# Designing an antibody Fv against a STAS domain

The target was a STAS domain-containing protein from Gammaproteobacteria, possibly represented here by just one of its domains.

Target sequence: MQAELRQSAPGAWQVIGSVTLQTATELLELPGPAAGNGELHIDWSRVEVVDSAAVALMIEWLRQARQADVRLRFSGLSAPLRNLLQVFDLDAPLAGVLA

The site lay mainly on the target's N-terminal strands and their connecting loop, with a neighboring strand and loop alongside. It offered both charged side chains and small, uncharged ones.

Starting Fv: VH: EVKLEESGGGLVQPGGSMKLSCAASGFTFSDVSMDWVRQSPEKGLEWVAEIRTKKYKYAIHYAESVKGRFTVSRDDSKSSVYLQMNSLRAEDTGIYYCSGAGFAYWGQGTLVTVSA VL: QVVLTQSPGIMSASPGEKVTITCSASSSVNNMYWFQQKPGTSPKLWIYSTSFLASGVPARFRGSGSGTSYSLTISRMEAEDAATYYCQQDRGYPITFGGGTKLEIK

Residues were numbered sequentially along each chain, without an antibody numbering scheme. All structures and changes in binding came from calculation, and none was measured. Each design was made from the best so far, the baseline, and compared with it.

## CDR-H2 and the light-chain loops

The first design carried heavy R52->K. The arginine had formed a salt bridge with target E4 and packed against target R6. The mutation was predicted to weaken binding greatly, and no reliable pose emerged. Lysine kept the charge, so arginine's longer reach and flat, hydrogen-bonding guanidinium group probably mattered.

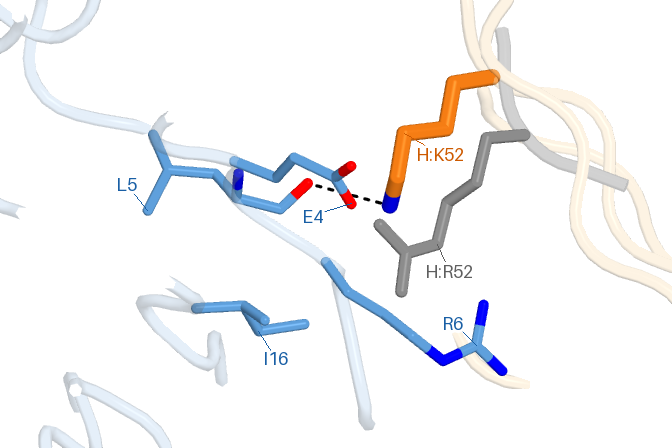
Heavy R52->K near target E4, L5 and R6, with the old side chain gray, the new one orange and target residues blue. Here and below, any dashes link polar atoms that lie close in one sampled model; the text counts only contacts that most of the models share.

Light F52->P replaced a CDR-L2 ring that only grazed target E39. The predicted effect was strongly negative, and the complex could not be placed with confidence. So faint a contact hardly explained this, but proline may have distorted the loop's backbone.

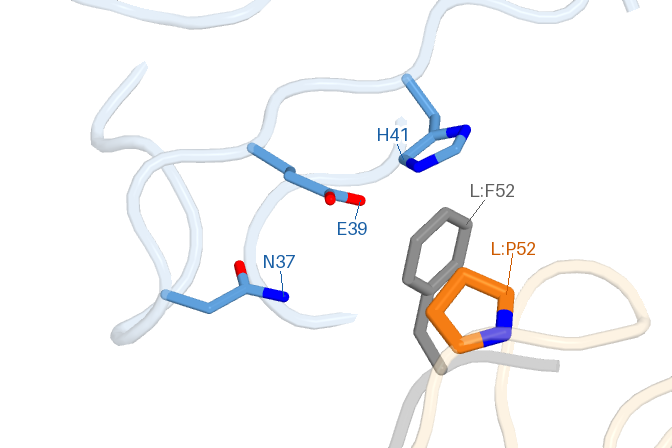
Light F52->P beside target N37, E39 and H41.

In CDR-L1, light N31->D altered a residue lying just within reach of target D43 and S75. The calculation strongly disfavored it and gave no dependable pose. A new negative charge beside target D43 was a plausible source of repulsion.

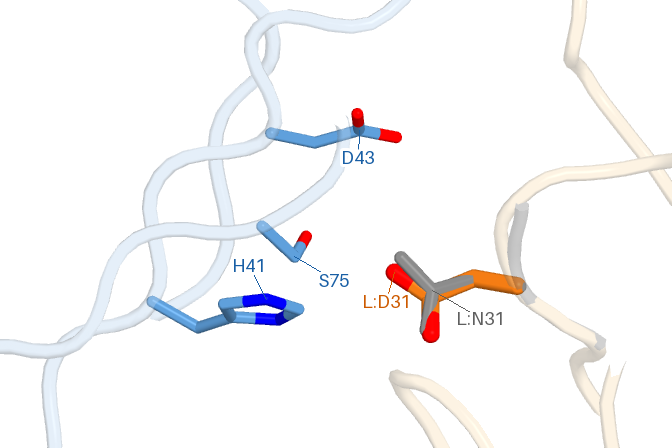
Light N31->D, laid onto the earlier design's pose, near target H41, D43 and S75.

Light I95->V shortened a CDR-L3 side chain that brushed target R6. This was expected to hurt binding, and the pose became uncertain. The missing methyl group may have supported the surrounding loops, though the contacts did not establish that. The starting Fv remained the baseline.

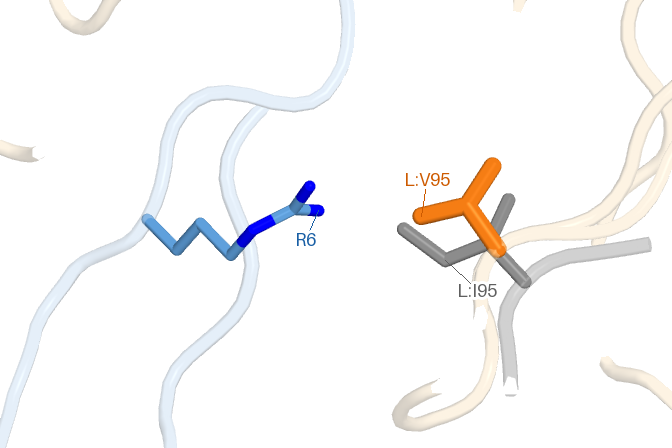
Light I95->V next to target R6.

## CDR-H1, CDR-H3 and CDR-L3

Heavy V32->S changed a CDR-H1 residue with no consistent target contact. The modelled interface improved, and this design became the baseline. Serine made no stable contact either, but light Y33 gained packing on target A9 while light Y48 lost its packing on target A12. The benefit was presumably indirect, perhaps a shift in how the loops settled.

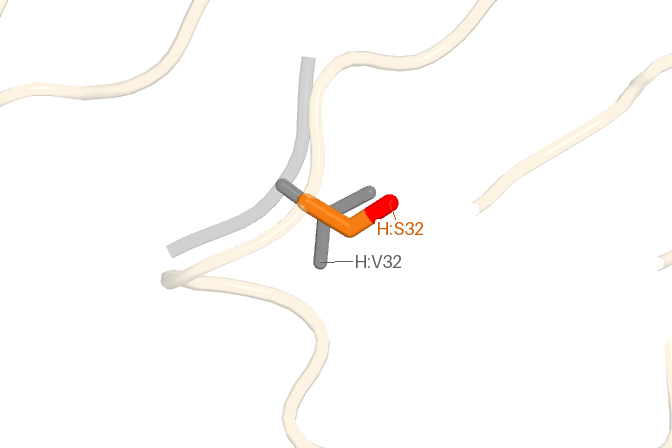
Heavy V32->S, with no target residue close enough to be drawn.

Heavy A101->S / light G92->F came next. The alanine had lightly touched target Q7, A9 and P10, and the glycine had skimmed target R46. Together the mutations were predicted to weaken binding sharply, leaving no trustworthy pose, and both were dropped. A hydroxyl beside a largely nonpolar turn or a bulky ring replacing glycine could each have been responsible.

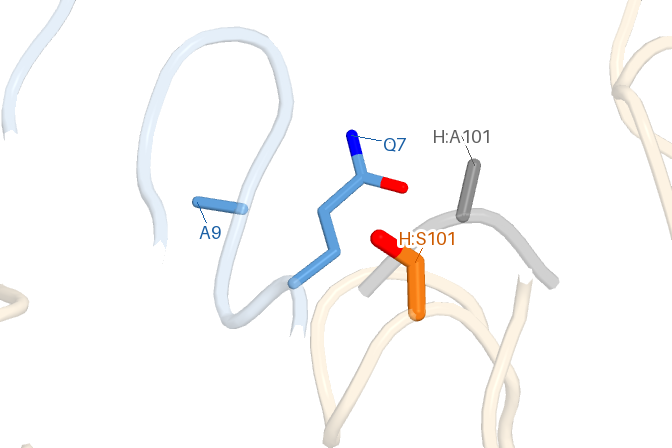
Heavy A101->S near target Q7 and A9.

Heavy A104->G removed a CDR-H3 methyl group that had packed on target P10. The calculation favored the mutation, and it joined the baseline. Glycine itself scarcely reached the proline, but heavy A101 and Y105 now packed on it, and light Y48 regained target A12. Light N30 lost its hydrogen bonds to target D43 and S75. The extra room or backbone freedom probably let CDR-H3 fit around the turn.

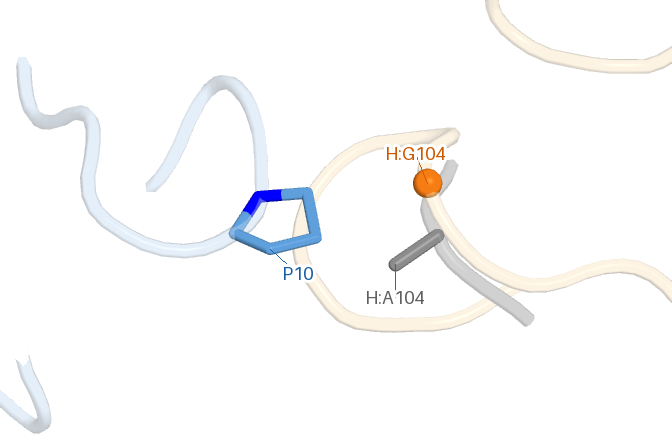
Heavy A104->G beside target P10.

Light D90->Q / Y93->F altered CDR-L3. The aspartate had made a salt bridge with target R6, a hydrogen bond with target Q14 and a backbone hydrogen bond with target R46, while the tyrosine had only grazed target R6. Predicted binding was essentially unchanged, so the baseline stood. Light Q90 kept the backbone bond but otherwise turned to target S8, packing on it and hydrogen-bonding to its backbone. Light F93 packed on target R6, and light N30 on target R46. These gains may have offset the lost polar contacts.

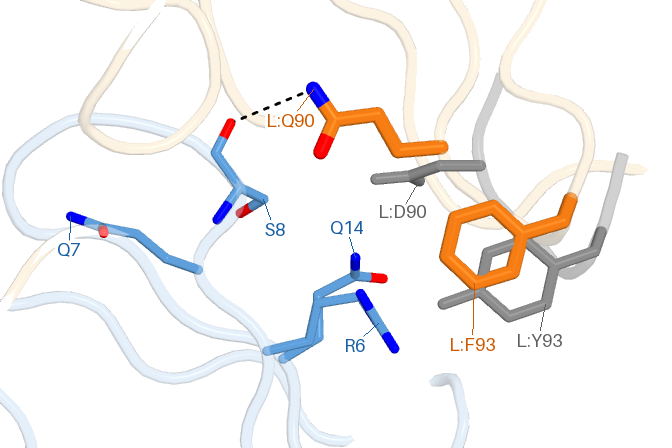
Light D90->Q / Y93->F among target R6, Q7, S8 and Q14.

Heavy G104->W put a tryptophan where the glycine had made marginal contact with target P10. The modelled interface deteriorated severely, with no well-defined pose. Aromatic rings often stack well on proline, but this position apparently lacked room, consistent with glycine having been favored over alanine.

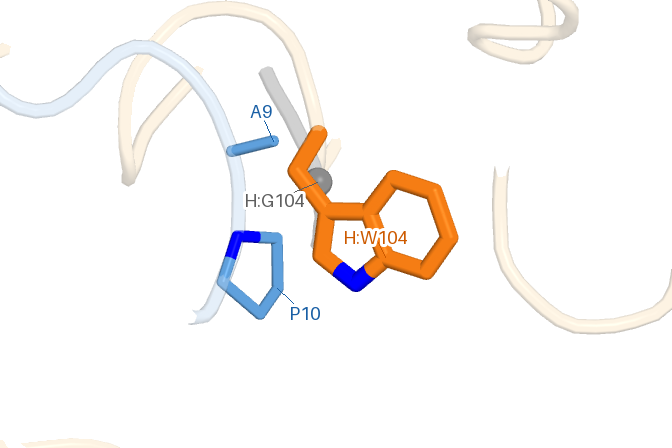
Heavy G104->W near target A9 and P10.

## The target's first strand and its S45–R46 loop

Heavy Y56->N replaced a CDR-H2 tyrosine that packed on target E4 and hydrogen-bonded to the backbone of target L5. The predicted effect was neutral, and the mutation was not kept. Asparagine hardly reached either residue, and heavy R52 lost its own bond to the target L5 backbone and sat close to the like charge of target R6. A new salt bridge from heavy K55 to target E29 may have compensated.

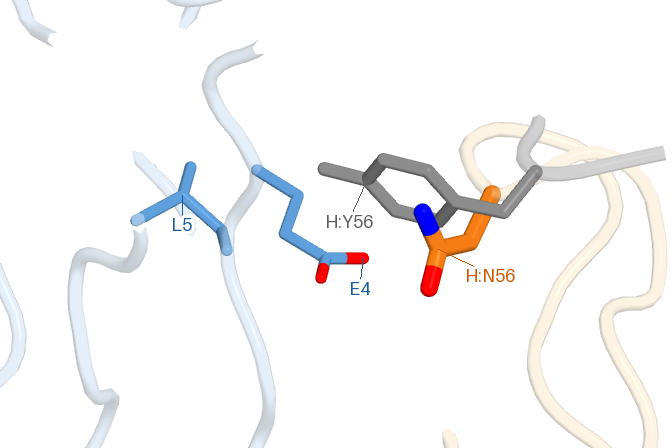
Heavy Y56->N beside target E4 and L5.

In heavy R52->Y / G104->A, the arginine had been holding target E4 by a salt bridge and the target L5 backbone by a hydrogen bond, and the glycine had been at the edge of target P10. The pair was strongly disfavored by the calculation, which found no convincing pose. Tyrosine could not supply the salt bridge, and alanine reversed an earlier gain. Both probably contributed, in unknown shares.

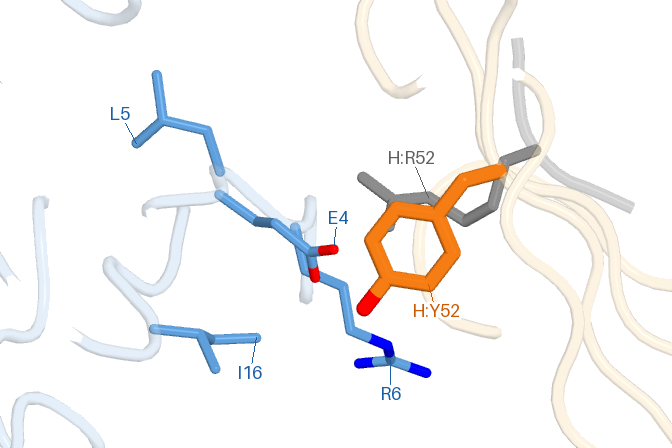
Heavy R52->Y near target E4, L5 and R6.

Light N30->I / R91->Y changed an asparagine that packed on target S45 and hydrogen-bonded to its backbone, and an arginine whose own backbone bonded to target R46. This design was predicted to strengthen binding and became the baseline. Light I30 packed on target S45 and R46, and light Y91 preserved the backbone bond. Light N31 and Y33 gained hydrogen bonds to target S45 and S8, respectively, although heavy R52 now lay close to target R6. Nonpolar packing and the removal of a positive charge near target R46 could both have helped, but neither mutation was tested alone.

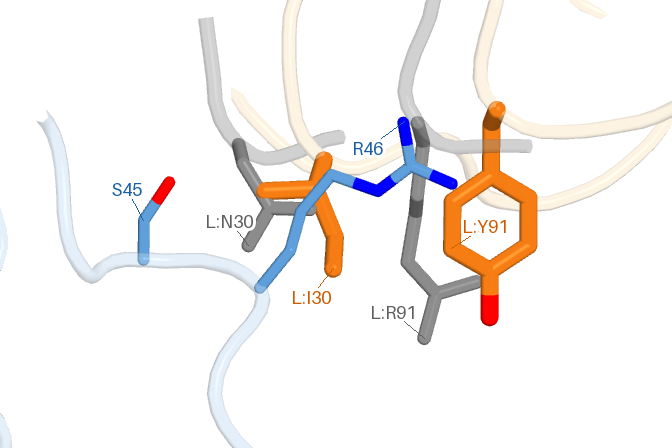
Light N30->I / R91->Y against target S45 and R46.

## The heavy chain along the target's hairpin

Heavy D31->G removed a CDR-H1 side chain that had only fleeting contact with target W13. It was expected neither to help nor to hurt, and the baseline was retained. Glycine remained on the fringe of target Q7 and W13, suggesting that the aspartate had contributed little.

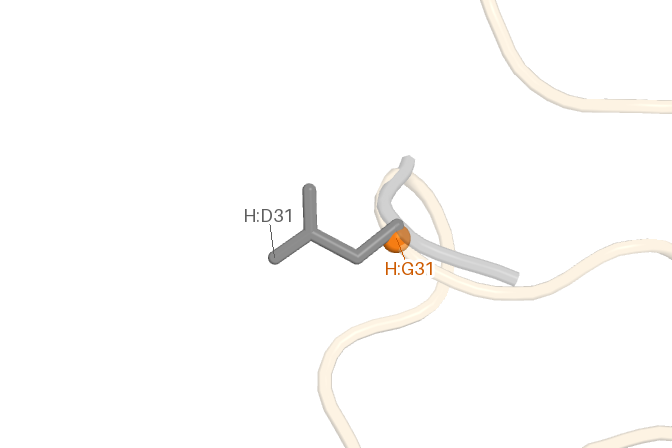
Heavy D31->G, with no target residue near enough to appear.

Heavy G102->N added a side chain where CDR-H3 passed lightly over target Q7, S8 and A9. The predicted effect was negative, and the glycine stayed. Asparagine packed on target Q7 and S8 and hydrogen-bonded to the latter's backbone, but light Y33 lost its hydrogen bond to target S8. The new contacts apparently did not repay that loss or the cost of replacing a flexible glycine.

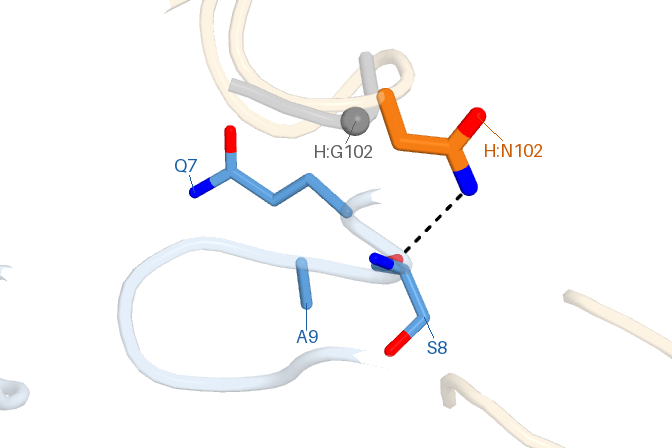
Heavy G102->N alongside target Q7, S8 and A9.

Heavy G104->I / light F52->L replaced the glycine bordering target P10 and a phenylalanine that by then packed on target H41. The modelled interface deteriorated greatly, and no pose could be trusted. Crowding at heavy 104 would fit the other variants there, but the loss of the light-chain ring may also have counted.

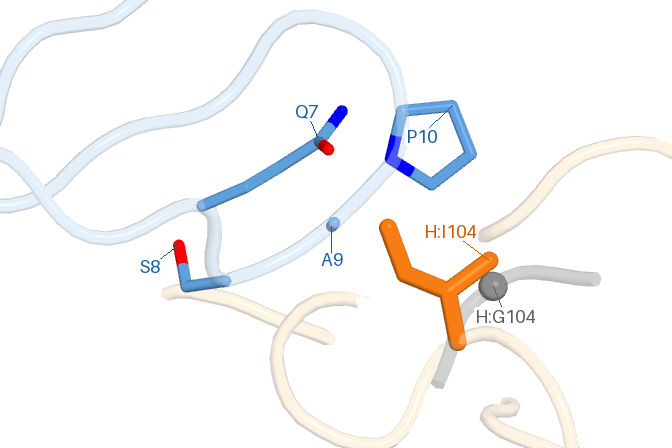
Heavy G104->I near target Q7, S8, A9 and P10.

## What the target wanted

The best design carried heavy V32->S / A104->G and light N30->I / R91->Y. It had a confidently modelled interface and was predicted to bind far better than the starting Fv.

Final Fv: VH: EVKLEESGGGLVQPGGSMKLSCAASGFTFSDSSMDWVRQSPEKGLEWVAEIRTKKYKYAIHYAESVKGRFTVSRDDSKSSVYLQMNSLRAEDTGIYYCSGAGFGYWGQGTLVTVSA VL: QVVLTQSPGIMSASPGEKVTITCSASSSVINMYWFQQKPGTSPKLWIYSTSFLASGVPARFRGSGSGTSYSLTISRMEAEDAATYYCQQDYGYPITFGGGTKLEIK

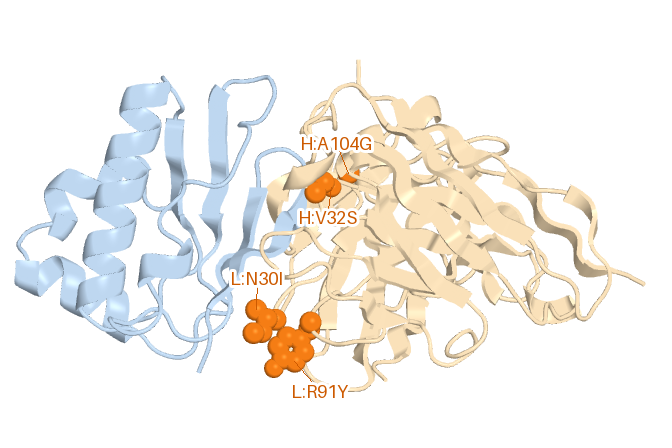
The final complex, with the target pale blue, the binder pale orange and side chains that differ from the start as orange spheres.

Along the target's first strand, the predictions favored arginine at heavy 52 for target E4 and the L5 backbone, with heavy E50 pairing with target R6. Around the target's S8–A12 turn, they favored glycine at heavy 102 and 104, while heavy Y105 and light Y33, L45 and Y48 supplied the packing. Serine was preferred to valine at heavy 32, away from direct contact.

On the light-chain side, the predictions favored isoleucine at 30 and tyrosine at 91 as a pair against target S45 and R46, along with neutral asparagine at 31, phenylalanine at 52 by target H41, and isoleucine at 95. Heavy 31 and 56 and the light 90/93 pair tolerated the mutations tried. The changes to avoid, as predicted, were losing the heavy R52 guanidinium, adding bulk in CDR-H3 beside the turn, placing an acid near target D43 and putting proline at light 52.